Scientist: Which surface of the target, a lipocalin-like protein from Arcicella, does this antibody Fv cover?

Colleague: A patch of strands, with neighboring loops and a helical stretch. All structures and outcomes here are model predictions, not experimental results.

Scientist: The target is: MTRTKLLIILILSLGIFSCAKDSSTDPAVNKTEAIKSTEWVVDGFTTADNTPIDPALFAGDAKFINQLTYIFENTGTVRSYDKISKQPAAYGTWGLSESDTKLDINIQGFKGTFGVIELSKQKMILRNNIKYNNTEIPVNMVFLPLK

The starting binder is: VH: DVQLQESGPSLVKPSQTLSLTCSVTGDSITRDLWSWIRKFPGNRLEYMGYVLNDDIPDYNPSLKSRISITRDTSKNQYYLDLNSVTTEDTATYYCANQDRDYWGQGTLVTVSA VL: DIVLTQSPATLSVTPGNSVSLSCRASQSVSFYLHWYQQKSHESPRLLIKFYDVLESGIPSRFSGSGSGTDFTLSINSVETEDFGMYFCQQSSGLKFTFGGGTKLEIK

Here is the predicted structure of the unmutated complex.
């Protein structure tokens, strides 16, 4: 088996070589396994240069993202739950695309194609434009595992 | 463009099964929640239930003993079966995807002898 | 189950005046409260999601407020096209219910 760094071994399901597909050359991370590994909660938001953003300034659907948690499943289903009541809030779809550099999400309150800035079992950082103070800016959305 | 269209009988006799089809074009029913909602005479709306991917339904508890919502992904259709109907089931029936605010035009079903 | 009580059942208004429609939940629905409009011979149309988020394409004279158990739909300067039925709907726990509706009619 080559390809062979540690990460390649993990992705045998493709019957290719692809392997994971589609495998990136990043040996340390299987992004599909990472996103499915835990229930995710928003930890915060930053500008593209990592300056914190006050979520109270968000408009529209974006203001609810930090009140939910998210579970990503093998079937391409993503589920959200209310962070306080723990009840289910929505169902939707997800998928990684463009060699795992983009995350496509379609779930109520959290829809779009997001740049994958970081995705491991310990942290997920997604980037897209959101409405902030009456304009759209690129924003990093930082997710951590729910403890 | 996404379109939802209800089809089925407009008249059903008491004790029979009311069966409706929702035909969806422009989007795949393999994603999202696809639901049935009905409007009674007097303008009251009632949420009946939905089907999710993997064919897992969830139903209004008041209908749970006599409702079935299923789908056929090869036809991009989903279905309502309501058993043992009575005149109280006379309503306009809508198929809908409320997350995207897609609705069919509605079909009136009358239950009478 | 959660019961949504809308009041008043009928609201008569002269165009140009403002109105408020009430929706009260039997227990908290957090922010999972939505407002629909249904005109005669039409399917329902989403106006407001999550109690105060205006749906795309809906005029800014519509607004929502409230939280938990008490919610209000406001229409500032009612226009003739606004007459019809208004329903609140909750989605807490993906167990959906509708309110009984308010009919907005010309005075």
């Amino acid at each position: 088996m080559t390809r062979t760094k540690l990460l390649i071994i993990l992705i045998l399901s493709l019957g290719i070589f692809s392997c994971a597909k589609d495998s990136s050359t990043d040996p340390a991370v299987n992004k599909t396994e990472a996103i499915k590994s835990t229930e995710w909660v928003v930890d915060g938001f930053t500008t593209a240069d990592n300056t914190p953003i006050d979520p109270a300034l968000f408009a529209g659907d974006a203001k609810f993202i930090n009140q939910l948690t998210y579970i990503f499943e093998n079937t391409g289903t993503v589920r959200s739950y209310d962070k306080i009541s723990k009840q289910p809030a929505a169902y939707g779809t997800w998928g990684l695309s463009e060699s795992d550099t983009k995350l496509d999400i379609n779930i109520q309150g959290f829809k779009g194609t997001f740049g994958v800035i970081e995705l491991s079992k310990q942290k997920m950082i997604l980037r897209n434009n959101i409405k902030y103070n009456n304009t759209e800016i690129p924003v990093n959305m930082v997710f951590l595992p729910l403890k | 463009d996404v379109q939802l269209q209800e089809s089925g009988p407009s008249l059903v006799k008491p004790s029979q099964t009311l069966s409706l089809t929702c035909s969806v074009t422009g989007d795949s029913i393999t994603r999202d929640l696809w639901s049935w909602i009905r409007k009674f005479p007097g303008n009251r709306l009632e949420y009946m239930g939905y089907v999710l991917n993997d064919d897992i339904p969830d139903y209004n508890p008041s209908l749970k003993s006599r409702i079935s919502i299923t789908r056929d992904t090869s036809k991009n259709q989903y279905y309502l079966d309501l058993n043992s109907v009575t005149t109280e089931d006379t309503a306009t029936y809508y198929c809908a995807n409320q997350d995207r605010d897609y609705w069919g035009q509605g079909t009136l079903v009358t239950v009478s002898a | 189950d959660i019961v949504l009580t809308q009041s008043p059942a009928t609201l008569s208004v002269t165009p140009g005046n403002s109105v408020s429609l009430s929706c009260r939940a039997s227990q908290s629905v957090s922010f999972y409260l939505h407002w629909y409009q249904q005109k005669s011979h039409e399917s329902p149309r989403l106006l407001i999601k999550f109690y105060d988020v205006l749906e795309s394409g809906i005029p800014s004279r519509f607004s929502g407020s409230g939280s938990g158990t008490d919610f209000t739909l406001s229409i500032n300067s009612v226009e003739t096209e606004d007459f019809g039925m208004y329903f609140c709907q909750q989605s807490s726990g993906l167990k959906f219910t509708f309110g009984g509706g308010t009919k907005l009619e010309i005075k």

Colleague: Numbering is sequential along each chain. HC and LC mark the binder's heavy and light chains, and unmarked residues are the target's.

Scientist: How does the first trial, HC Y50N + HC N53E + LC D52Y + LC L94I, fare?

Colleague: It ranks far below the start and is dropped. No reliable pose emerges. Tyrosine cannot reproduce LC Asp52's salt bridge to Lys63, and branched isoleucine may fit Pro88, Ala89 and Tyr91 differently from LC Leu94.

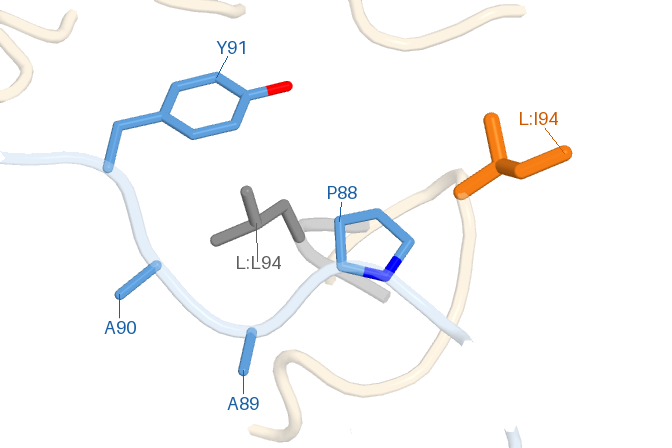
LC L94I (old side chain gray, new orange) overlaid on the earlier pose by target Pro88, Ala89, Ala90 and Tyr91 (blue). In every panel, a dashed line is a polar contact in that particular model; only those that persist from model to model count as bonds in the text.

Scientist: And HC D32N + HC P57T + HC Q98G?

Colleague: That is predicted to strengthen binding and becomes the best design so far. Neutral HC Asn32 packs against Tyr91, where aspartate had no stable contact. The other two positions make no lasting contact before or after, but HC Asp101 gains a salt bridge to Lys111. The credit cannot be divided.

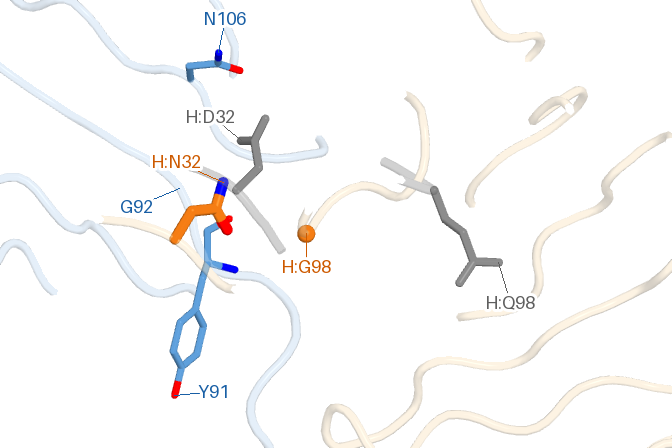
HC D32N + HC Q98G with target Tyr91, Gly92 and Asn106.

Scientist: What about LC F50Y + LC G93F?

Colleague: Predicted binding is much worse, so both are discarded. LC Tyr50 keeps Phe64 and Gln108, trading Gly109 for Asp61. LC Phe93 touches Gln87 but loses glycine's backbone hydrogen bond to Pro88. The binder shifts, perhaps to accommodate that ring, and HC Arg31 loses its packing.

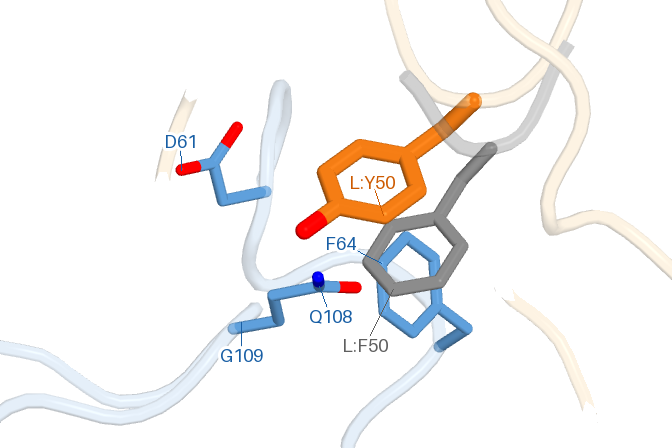
LC F50Y with target Asp61, Phe64, Gln108 and Gly109.

Scientist: LC D52S + LC S92Y + LC G93A + LC L94M?

Colleague: This ranks higher, and all four carry forward. LC Ser52 holds Lys63 by a hydrogen bond instead of a salt bridge. LC Tyr92 reaches further than serine, hydrogen bonding to Ser85 and joining LC Ala93 against Gln87. Flexible LC Met94 adds Ala90 to leucine's contacts and takes over the backbone bond to Pro88. Fuller coverage here plausibly helps.

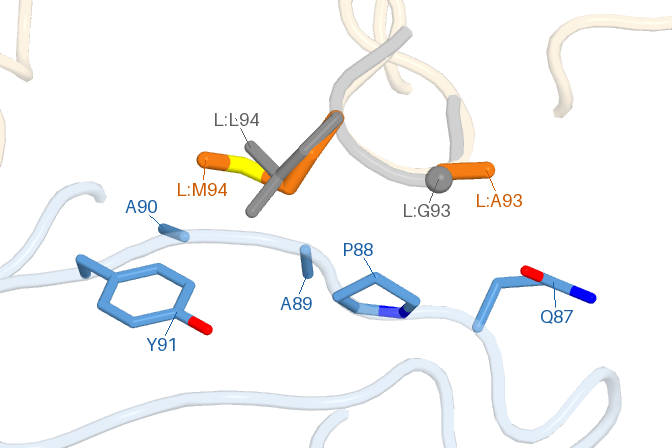
LC L94M + LC G93A with target Gln87 through Tyr91.

Scientist: What happens with HC R31P + HC D99N + LC Y32G?

Colleague: It ranks far lower, lacks a dependable pose and is set aside. HC Arg31 lay against Thr75, Gly76 and Thr93, HC Asp99 paired with Lys111, and LC Tyr32 hydrogen bonded to Asp82. Losing the long side chain, the charge or the ring could each matter.

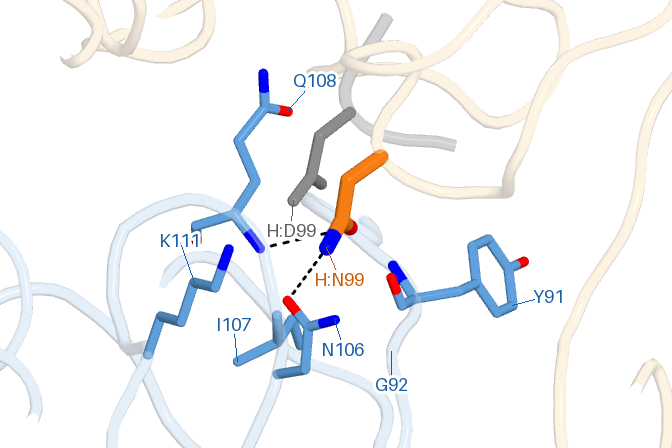
HC D99N with target residues including Gln108 and Lys111.

Scientist: And HC R100D + LC S52D + LC S91G + LC A93L?

Colleague: The set is predicted to weaken binding greatly and is not kept. HC Asp100 and LC Asp52 form salt bridges to Lys111 and Lys63, while LC Gly91 only grazes the target. But bulkier LC Leu93 moves from Gln87 to Pro88, the pose shifts, and LC Tyr32 loses its bond to Asp82. The added charge pairs apparently cannot compensate.

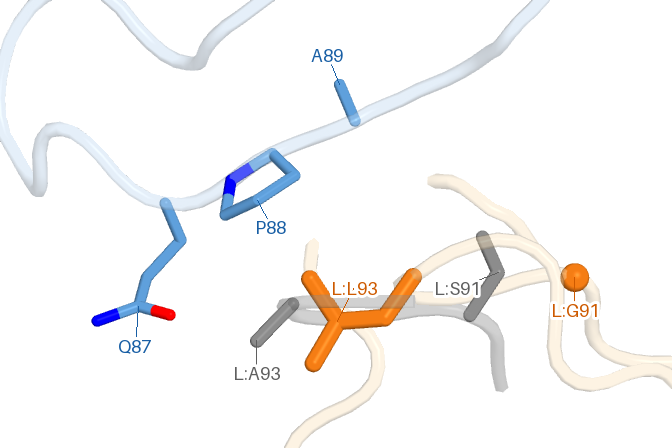
LC A93L + LC S91G with target Gln87, Pro88 and Ala89.

Scientist: How about HC T30A + HC D55E?

Colleague: It is predicted to bind better and is now the best design so far. HC Glu55, a carbon longer than aspartate, reaches Arg79 for a new salt bridge, despite the like charge of nearby Glu73. HC Ala30 merely brushes Thr93, while HC Arg31 and HC Asn32 gain hydrogen bonds to Asn106. HC Asp101's salt bridge disappears. Either mutation may contribute.

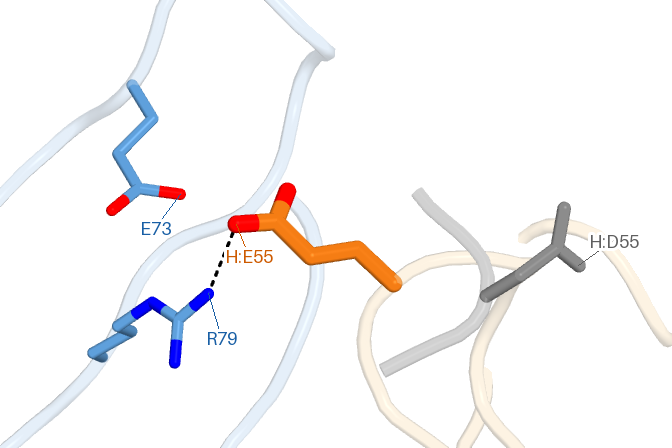
HC D55E with target Glu73 and Arg79.

Scientist: HC L33A + HC I56L + LC Y92V?

Colleague: It ranks much lower, so we leave it. HC Ala33 still touches Tyr91, but HC Leu56 loses isoleucine's packing on Arg79 and Tyr91, and shorter LC Val92 misses Ser85 and Gln87. Shape seems to matter as well as hydrophobicity.

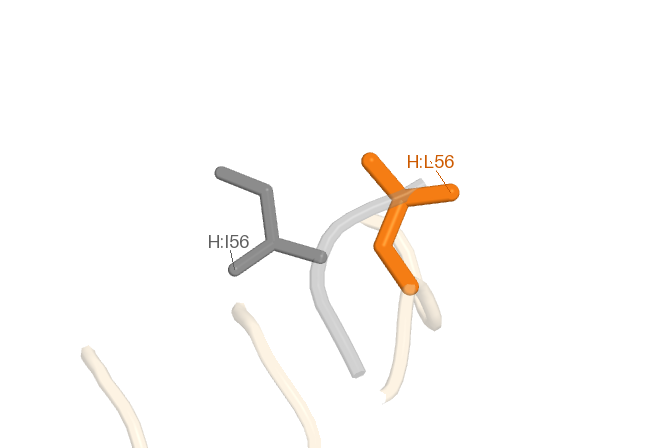
HC I56L, with the old binder overlaid on the new pose and no target residue near enough to draw.

Scientist: What of HC A30Q + HC R31H + HC D99Q + LC M94L?

Colleague: Predicted binding weakens sharply, and none is retained. The pose is uncertain. Glutamine removes HC Asp99's charge opposite Lys111, and the changes at HC 30 and 31 may disturb hydrogen bonds to Thr93 and Asn106. LC Leu94 packed in earlier designs, so it is a less obvious suspect.

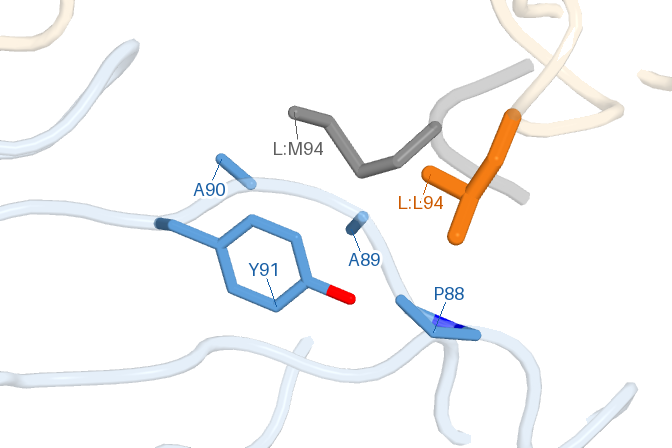
LC M94L overlaid on the earlier pose by target Pro88 through Tyr91.

Scientist: And LC A93V + LC M94S?

Colleague: The pair ranks far lower and is dropped. Both positions lose stable contact with the stretch from Gln87 to Tyr91, and HC Glu55 loses Arg79. Small, polar serine probably cannot replace methionine's packing, though valine's branching may also interfere.

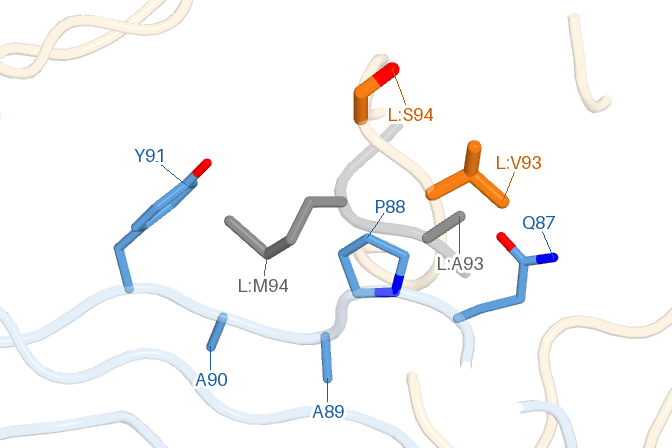
LC M94S + LC A93V with target Gln87 through Tyr91.

Scientist: HC E55R + LC F31D?

Colleague: That is predicted to bind far worse and goes no further. No convincing pose forms. Arginine would put a positive charge near Arg79, and aspartate would replace LC Phe31's nonpolar packing on Phe64 and Gln67 with a charge that is costly to bury.

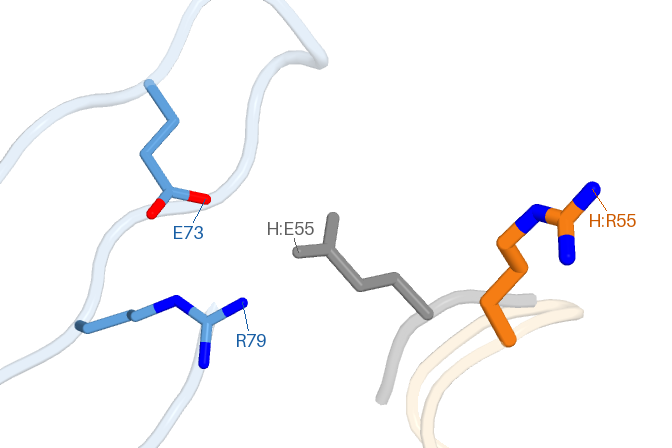
HC E55R overlaid on the earlier pose by target Glu73 and Arg79.

Scientist: What about HC N32F + HC L33I + HC Y50D + LC F50Y?

Colleague: It also ranks much lower and is discarded, with its pose unresolved. Phenylalanine's side chain cannot hydrogen bond to Asn106 as asparagine can, and both HC Leu33 and HC Tyr50 packed on Tyr91. LC F50Y adds a hydroxyl near Phe64, but its own effect is never isolated.

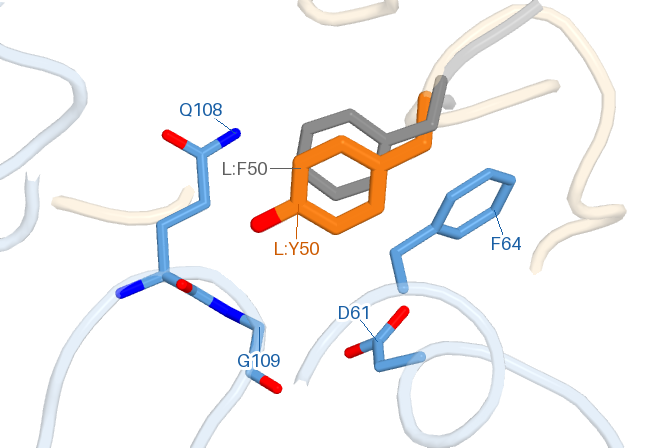
LC F50Y with target Asp61, Phe64, Gln108 and Gly109.

Scientist: HC E55Q + LC Y51F + LC M94I?

Colleague: These are predicted to weaken binding greatly, so the best design so far stands. Without a trustworthy pose, I can only infer that neutralizing HC Glu55 costs the Arg79 salt bridge, or that isoleucine fits Pro88 through Tyr91 poorly. LC Tyr51, which lay against Phe64, loses only its hydroxyl.

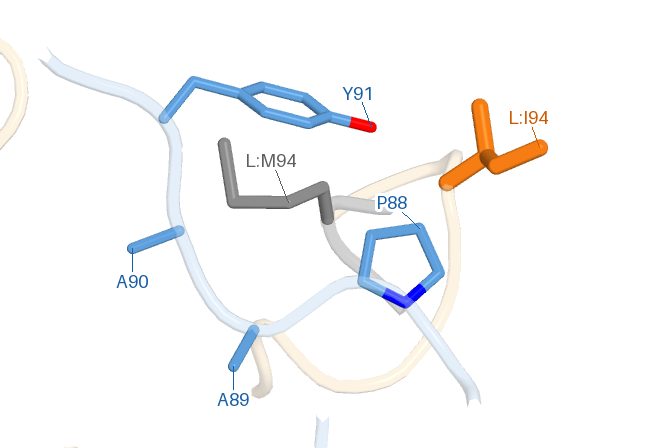
LC M94I overlaid on the earlier pose by target Pro88 through Tyr91.

Scientist: And HC I56D + LC M94L?

Colleague: It ranks far lower and is not kept. Again the binder cannot be placed reliably. Aspartate might seem to suit Arg79, but it gives up HC Ile56's nonpolar surface against that residue and Tyr91. Leucine could also forfeit methionine's contact with Ala90.

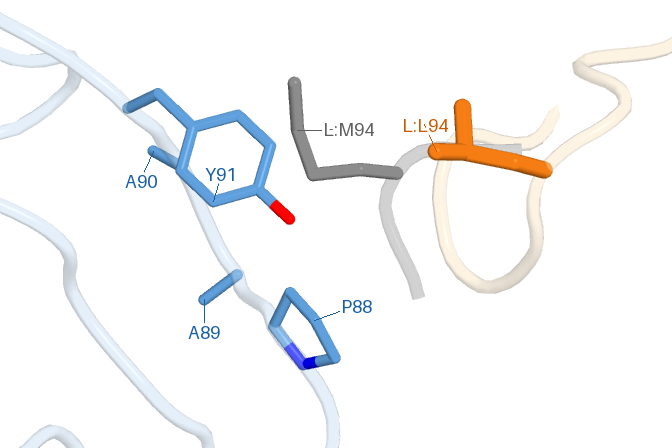
LC M94L overlaid on the earlier pose by target Pro88 through Tyr91.

Scientist: Which design is best overall?

Colleague: It combines HC T30A + HC D32N + HC D55E + HC P57T + HC Q98G with LC D52S + LC S92Y + LC G93A + LC L94M. It ranks far above the start, with a confidently predicted interface.

Its sequence is: VH: DVQLQESGPSLVKPSQTLSLTCSVTGDSIARNLWSWIRKFPGNRLEYMGYVLNDEITDYNPSLKSRISITRDTSKNQYYLDLNSVTTEDTATYYCANGDRDYWGQGTLVTVSA VL: DIVLTQSPATLSVTPGNSVSLSCRASQSVSFYLHWYQQKSHESPRLLIKFYSVLESGIPSRFSGSGSGTDFTLSINSVETEDFGMYFCQQSYAMKFTFGGGTKLEIK

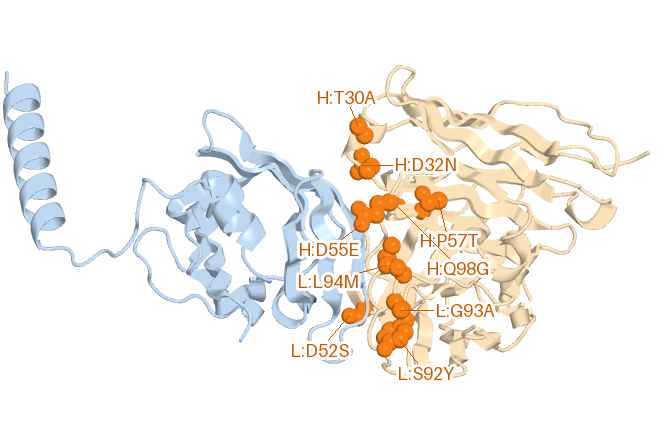
The final complex, target pale blue and binder pale orange, with mutated side chains as orange spheres.

Scientist: So what does this target want?

Colleague: The predictions favor nonpolar cover around Tyr91 from HC Leu33, HC Tyr50, HC Leu52, HC Ile56 and LC Met94, and aromatic rings against Phe64 from LC 31, 50 and 51. They favor acids at HC 55 and 99 facing Arg79 and Lys111, and hydrogen bonding from HC Arg31 and HC Asn32 to Asn106 and from LC Tyr32 to Asp82. Near Gln87, they prefer tyrosine at LC 92 beside a small residue at LC 93.

They disfavor bulk at LC 93, charges replacing packing residues, and loss of those acids. Since mutations always came in groups, each single-position preference remains an inference.